Client: The target is a polyketide cyclase / dehydrase and lipid transport protein from Chloracidobacterium. The site mixes a greasy helix with loops and charged side chains. How does a minibinder cover the nonpolar surface while accommodating the polar groups?

Target sequence: MNIVDVLEGQITIRARPETIFPYLVEPMLLPLWSPTEARVARVGRKKHGVGARLRVEFVAHGLDPVEYEIICQEATRLVSRFTGTMSGEDIWTLTPDDRRTKVHNRMVFHQPEDFLTLVGWKTVGRMIAERDVRNKMPLLKRAVEEQWRPAGA

Starting binder: SKIIKFFEILGKDLEEFLEVLGIKSEEAKELVEKVKNGAYKPESKKIVEEFIKFIQEEDAKIESPELLEKAEKVLIQLWKDLLKLKKK

Computed backbone of the complex, before any changes:
């Protein structure tokens, strides 16, 4: 499968990997850091680990749902395959450094076979996805770090 | 044809993008005219590239959370319009 684009984001979060990781996989926590309103649900019978599937619906926009399947899960690495209008791999790498963790996300988009999908991606879709990758990282940081702060801090 | 409808979609949604962001420059108005007529121009591929570049540059300037949300809605609507054209 040819790759049409790779989009990346990185941020440092003042938390351990085990505190961050649930935000990447739990349906109740994923919407807390989505740049657009999202409804997330488990699909199928596998609830955790490799083979677990999530369906993400972007409620306000009415775009087709995206389905994620975990294909690799380790203490500091998560790889999911996603399918929808665009398909590819979503890769998270957590690198701990004392009390902080460098969180890196790499989204690999496969080249679509359909011509209008390809043109729509190159003209508009890539730009929307770039905004999402850029904007979700500070939101993830806030969601994780603000869980541990007193009100008014 | 699909190429005519494609440029009609780009032109309409570019106008909405400009309206949402309050962009009224002559450069922007000229781009709208180029895009609306893009299906009839030999440089149609360059026009699409100019469209992409303009959107990307203006999007990068947005600092207001409210404007970011409004611009995102326009871009998502543009994508939905293109996907509907695909289904036809």
């Amino acid at each position: 499968m040819n790759i049409v684009d790779v989009l990346e984001g990185q941020i440092t979060i003042r938390a351990r990997p085990e505190t961050i990781f649930p935000y990447l996989v739990e349906p109740m926590l994923l919407p807390l850091w989505s740049p657009t309103e999202a409804r997330v649900a488990r699909v199928g019978r596998k609830k955790h680990g490799v083979g677990a599937r999530l369906r993400v619906e972007f409620v306000a926009h009415g775009l087709d749902p995206v389905e994620y399947e975990i294909i690799c899960q380790e203490a500091t690495r998560l790889v999911s395959r996603f399918t929808g209008t665009m398909s590819g791999e979503d890769i998270w790498t957590l690198t701990p450094d004392d009390r902080r963790t460098k969180v890196h996300n790499r989204m690999v988009f496969h080249q679509p076979e359909d011509f209008l999908t390809l043109v729509g991606w190159k003209t508009v879709g890539r730009m929307i996805a770039e905004r999402d990758v850029r904007n979700k990282m500070p939101l993830l940081k806030r969601a994780v770090e603000e869980q541990w702060r007193p009100a008014g801090a | 044809s699909k190429i005519i409808k494609f440029f009609e979609i780009l032109g309409k949604d570019l106008e909405e993008f400009l309206e949402v962001l309050g962009i009224k420059s002559e450069e922007a108005k000229e781009l709208v005219e180029k895009v609306k007529n893009g299906a009839y121009k030999p440089e149609s591929k360059k026009i699409v590239e100019e469209f992409i570049k303009f959107i990307q540059e203006e999007d990068a300037k947005i600092e207001s959370p409210e404007l970011l949300e409004k611009a995102e809605k326009v871009l998502i609507q543009l994508w939905k319009d293109l996907l509907k054209l695909k289904k036809k």

Consultant: We can compare each mutant with the reference, meaning the best design up to that point. All structures and effects here are predicted by models, with no experimental test behind them.

Client: What does I52S do, in the binder's third helix?

Consultant: It is predicted to weaken binding greatly. Ile52 rests against the target's Thr123, and with serine the binder cannot be placed reliably. A small polar side chain probably leaves that surface uncovered. The starting design remains the reference.

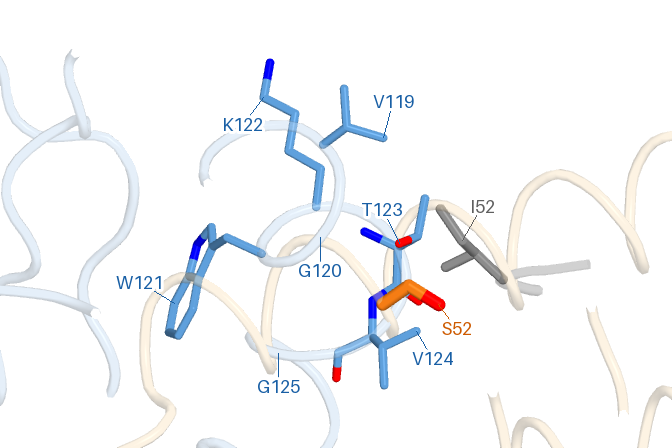
I52S is laid onto the earlier design's pose beside target Val119, Lys122 and Thr123, with the old side chain gray, the new one orange and target residues blue. Here and below, any dashes link polar atoms that lie close in one sampled model; the text follows the consensus of the predictions, so the two can differ.

Client: And K73L, in the fourth helix?

Consultant: This too is predicted to weaken binding sharply. Lys73 only grazes the target's His61, yet the mutant has no dependable binding arrangement. So marginal a contact does not explain the loss.

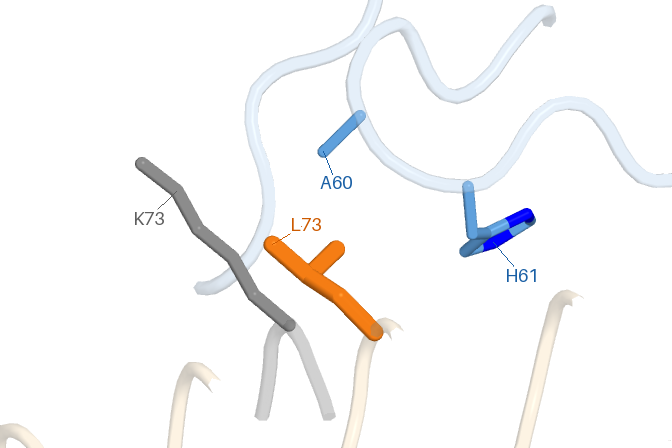
K73L is shown near target Ala60 and His61.

Client: What about I76L, a turn further along?

Consultant: It is predicted to strengthen binding, and this mutant becomes the reference. Ile76 touches the target's His61, Leu63 and Ile128, whereas Leu76 keeps only Ile128, so broader contact is not the explanation. Leucine branches farther from the backbone and generally suits a helix better, which may matter here.

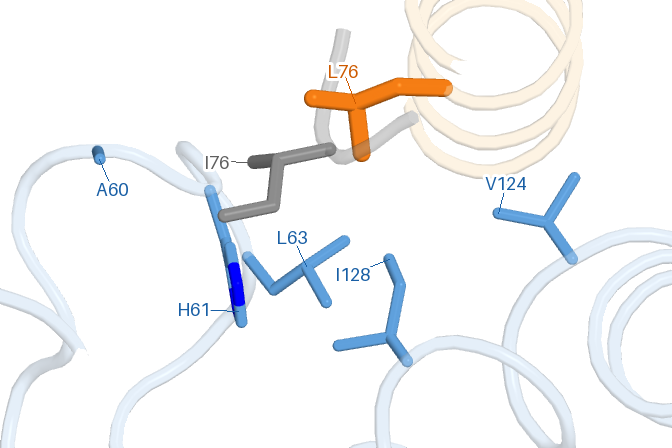
I76L appears among target His61, Leu63, Val124 and Ile128.

Client: How does L76Y+K86L fare?

Consultant: The pair is predicted to weaken binding and is dropped. Tyr76 reaches the target's His61 as well as Ile128. Leu86 lies against target Leu116 and Thr117, but lacks lysine's hydrogen bond to Thr117 and its contact with Asp114. The binder's Gln56 also loses a hydrogen bond to the backbone of target Lys122. Those polar losses may contribute, though neither mutation can be blamed alone.

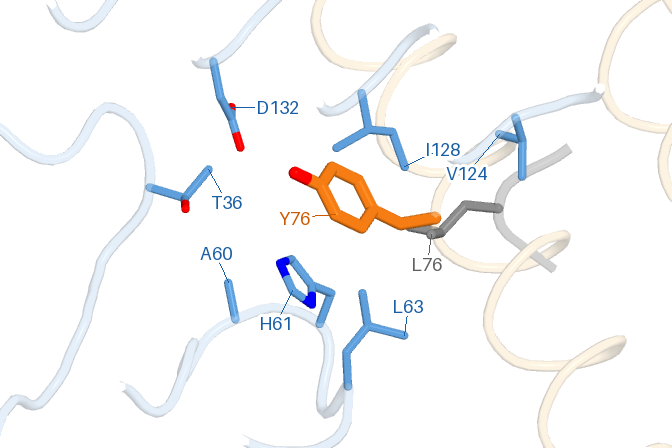
L76Y is drawn with target His61, Leu63, Ile128 and Asp132.

Client: What happens with W79F?

Consultant: It is predicted to weaken binding severely. Trp79 spans the target's loop residues Leu63 and Thr85 and its helical Gly120, Val124 and Gly125. With phenylalanine, no convincing complex emerges. Glycines leave room on a helix surface, and the smaller ring probably cannot fill it as tryptophan does.

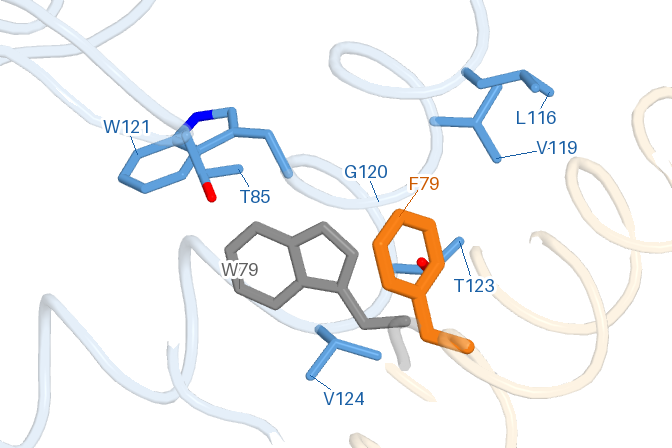
W79F is shown with target Thr85, Gly120, Trp121 and Val124.

Client: And D13A, in the first helix?

Consultant: That is predicted to strengthen binding greatly, so Ala13 joins Leu76 in the reference. Neither aspartate nor alanine keeps any contact with the target. Elsewhere, binder Trp79 gains a hydrogen bond to the backbone of target Thr117, and binder Leu82 and Leu83 meet target Leu116 and Thr117 respectively, while binder Lys86 loses its hydrogen bond to Thr117. Alanine favors helices, so it may act indirectly by settling the fold.

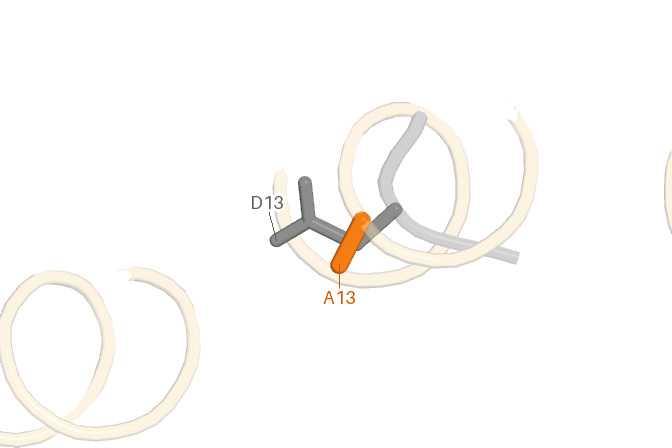
D13A is shown with no target residue close enough to draw.

Client: What if L76I now restores the original side chain?

Consultant: The reversal is predicted to weaken binding, so leucine stays. Leu76 here touches the target's His61 and Leu63, while Ile76 touches His61 and Ile128. Leucine is thus preferred in both backgrounds despite shifting partners, which suggests that shape or helix preference matters more than any one contact.

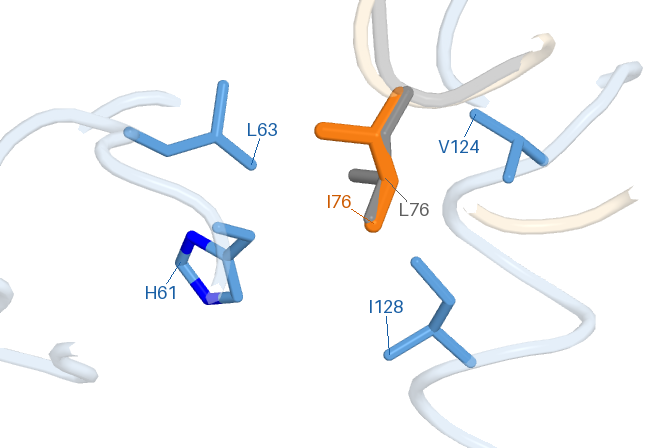
L76I appears beside target His61, Leu63, Val124 and Ile128.

Client: How about L68A+L75P?

Consultant: Together they are predicted to weaken binding substantially. Ala68 gives up a faint contact with the target's Arg131. Pro75 keeps leucine's contact with target Val124 and adds Met127, but the binder's Trp79 loses its hydrogen bond, and its Ile55 and Leu82 lose contacts too. Proline probably distorts the fourth helix, although its effect is not isolated.

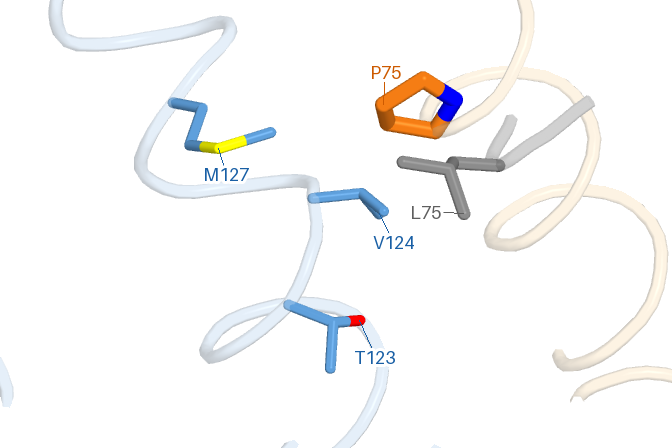
L75P is drawn against target Thr123, Val124 and Met127.

Client: What comes of E19K+I47V?

Consultant: This mutant is predicted to weaken binding by a wide margin. Neither position, in the first and third helices respectively, holds on to the target before or after. A salt bridge between binder Lys87 and target Asp64 disappears, but the contacts do not reveal why, or which mutation is responsible.

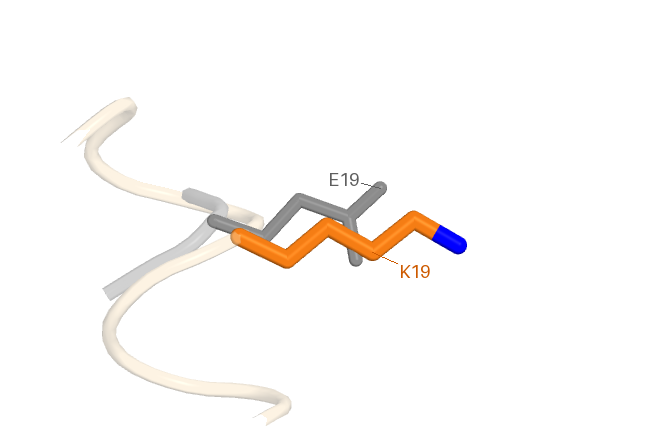
E19K is shown with no target residue within drawing range.

Client: And K88Q, at the binder's very end?

Consultant: Predicted binding is essentially unchanged. Neither side chain makes lasting contact with the target, which fits a loose terminal residue. The reference keeps Lys88.

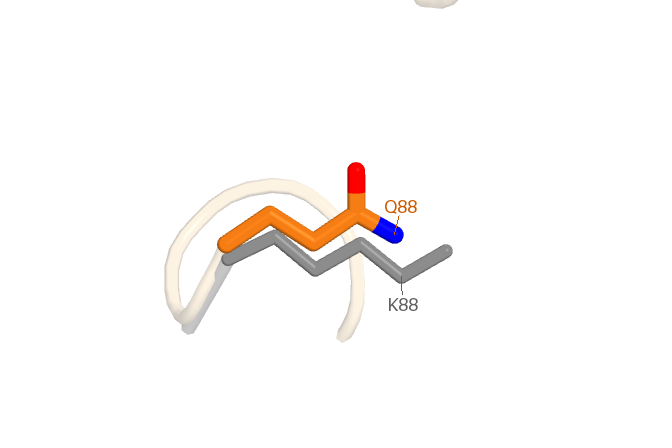
K88Q appears without any target residue near enough to include.

Client: What does I52N+L75F do?

Consultant: It is predicted to weaken binding drastically. In the reference, Ile52 lies against the target's Val119 and Lys122, and Leu75 against its Val124. The mutant's placement is too uncertain to read contacts from. A polar residue at 52 echoes I52S, and phenylalanine might crowd the target helix, but the two effects cannot be separated.

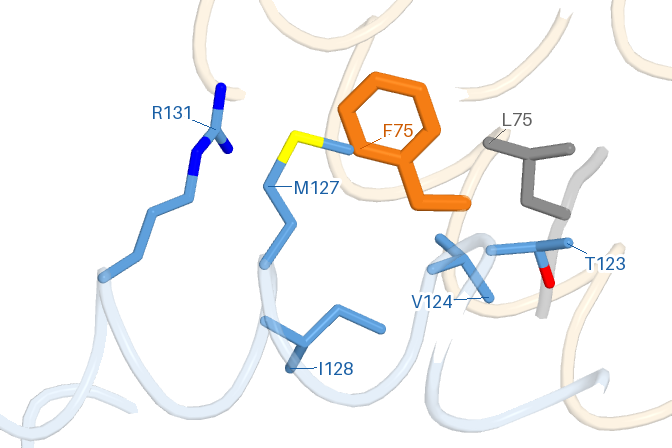
L75F is shown near target Thr123, Val124, Met127 and Ile128.

Client: What about Q56E, in the third helix?

Consultant: This mutation is predicted to weaken binding greatly. Gln56 hydrogen-bonds to the backbone of target Lys122, whereas glutamate, which lacks the amide donor, merely brushes target Arg126 and Met127. Binder Asp59 gains a salt bridge to target Arg131, but the binder loses its Trp79 hydrogen bond, its Lys87 salt bridge and the contact of Ile52 with target Val119. Placing a negative charge one turn from Asp59 may unsettle the interface.

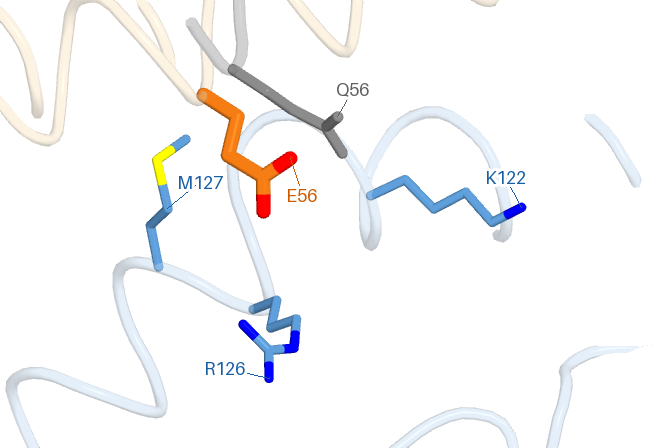
Q56E is drawn with target Lys122, Arg126 and Met127.

Client: And L82P?

Consultant: Proline there is predicted to weaken binding severely. Leu82 covers the target's Leu116 and Val119, and Pro82 holds neither. Other contacts rearrange, with binder Trp79 leaving target Val124 and binder Leu83 leaving target Thr85, though some new ones form. Proline cannot donate a helical backbone hydrogen bond, so distortion probably compounds the lost packing.

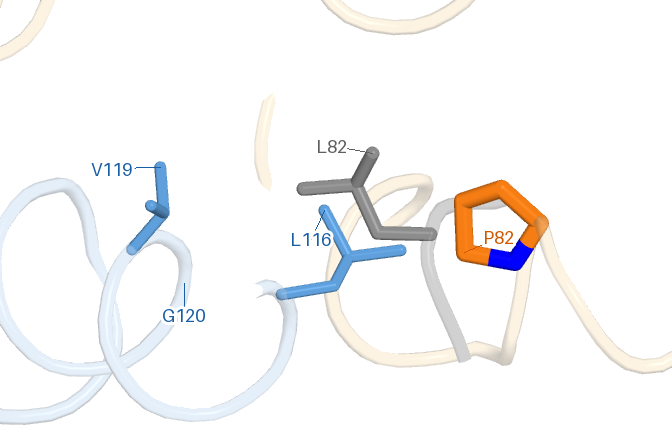
L82P appears beside target Leu116, Val119 and Gly120.

Client: How does S44G+L83K turn out?

Consultant: The combination is predicted to weaken binding sharply. Position 44 has no persistent target contact either way. Lys83 trades leucine's packing against target Thr85 and Thr117 for a salt bridge with Asp64, while binder Lys87 loses its own bridge to that residue. Binder Trp79 also loses its hydrogen bond and its contact with target Met86. The trade may be a poor one, or glycine may loosen the third helix, or both.

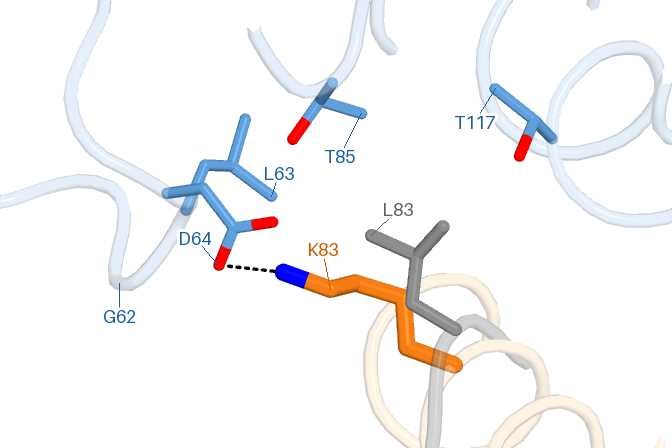
L83K is shown among target Asp64, Thr85 and Thr117.

Client: What about D59T+K88Q?

Consultant: This pair is predicted to strengthen binding, and both mutations enter the reference. Thr59 touches the target's Met127, as Asp59 does, and position 88 still has no steady partner. Since K88Q alone is neutral, D59T is the likely contributor. An uncharged side chain with a methyl group plausibly suits methionine better than a carboxylate does.

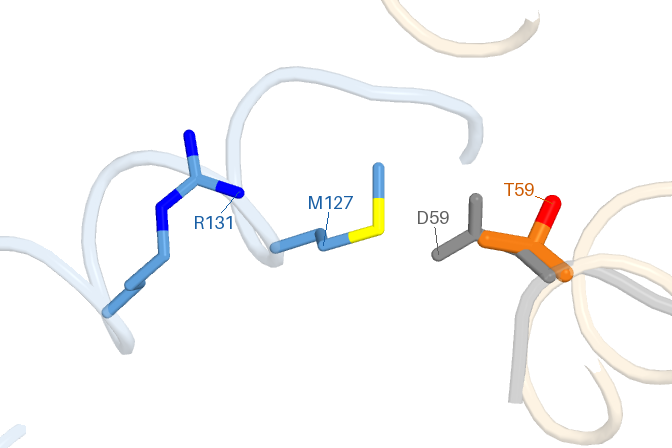
D59T is drawn next to target Met127 and Arg131.

Client: And L76K+L85M?

Consultant: They are predicted to weaken binding. Leu76 nestles against the target's His61, Val124 and Ile128, while Lys76 keeps only Ile128 and brings positive charge near target Arg131. Met85 preserves leucine's contact with target Leu116, and binder Trp79 loses target Met86. Repulsion and poorer packing at 76 are plausible causes, but Met85 may share the blame.

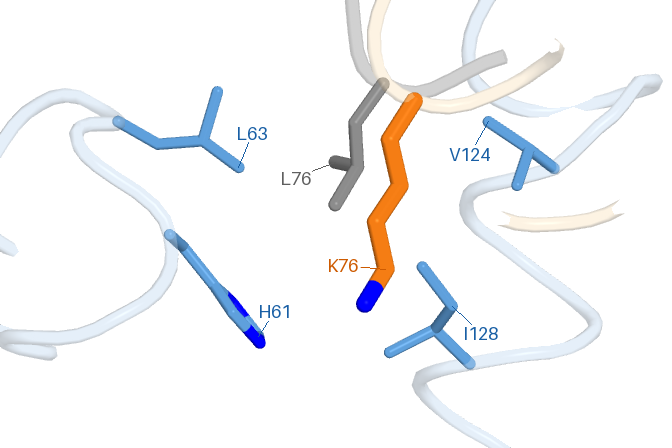
L76K appears with target His61, Leu63, Val124 and Ile128.

Client: What does Q56E do in the present reference?

Consultant: Here it is predicted to leave binding about the same, and it is not adopted. Glutamine's hydrogen bond to the backbone of target Lys122 gives way to a salt bridge with target Arg126. With threonine replacing binder Asp59, glutamate no longer has that acidic neighbor, which may explain why the earlier penalty vanishes.

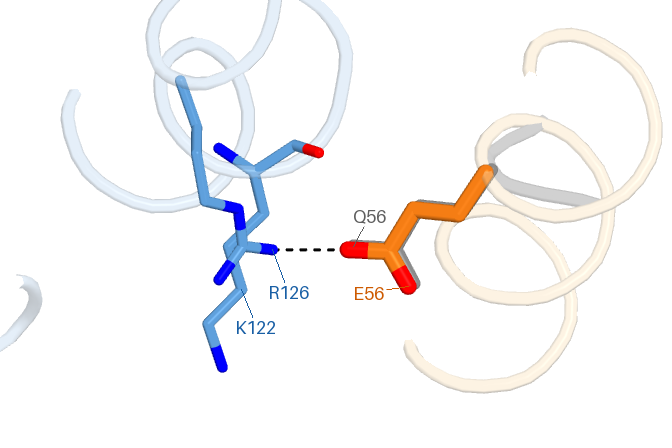
Q56E is shown beside target Lys122 and Arg126.

Client: How about E72L?

Consultant: Predicted binding holds level, so Glu72 stays. Both side chains touch the target's Met127. Leucine forfeits the salt bridge to target Arg131, but the binder's Glu69 forms one instead, probably compensating.

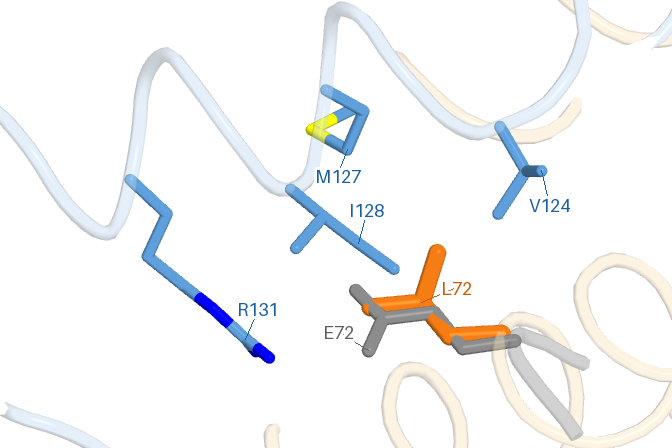
E72L is drawn near target Val124, Met127, Ile128 and Arg131.

Client: Which design comes out best overall?

Consultant: The one carrying D13A+D59T+I76L+K88Q. Relative to the start, that set is predicted to strengthen binding greatly, and the interface is modelled with confidence.

Final binder: SKIIKFFEILGKALEEFLEVLGIKSEEAKELVEKVKNGAYKPESKKIVEEFIKFIQEETAKIESPELLEKAEKVLLQLWKDLLKLKKQ

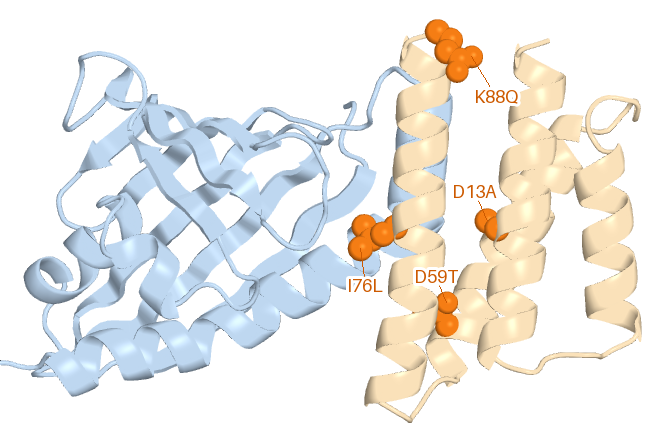
The whole final complex is shown with the target pale blue, the binder pale orange and side chains that differ from the start as orange spheres.

Client: So what does this target want from a binder?

Consultant: The predictions favor a nonpolar face built from the binder's third and fourth helices. At its center is Trp79, lying between the target's loops and its helix at Gly120 and Gly125, and hydrogen-bonding to the backbone of target Thr117. Around it they favor Ile52 against target Val119 and Lys122, leucine over isoleucine at 76, and retaining the leucines at 75, 82 and 83.

At the edge, they favor uncharged Thr59 beside target Met127 and keep an acidic partner for target Arg131. Binder position 56 suits glutamine, with glutamate tolerated in the Thr59 background. Away from the interface, alanine is preferred to aspartate at 13. They argue against a smaller ring at 79, polar residues at 52, leucine at 73 and proline in the fourth helix, and, less certainly, against lysine at 76 or 83.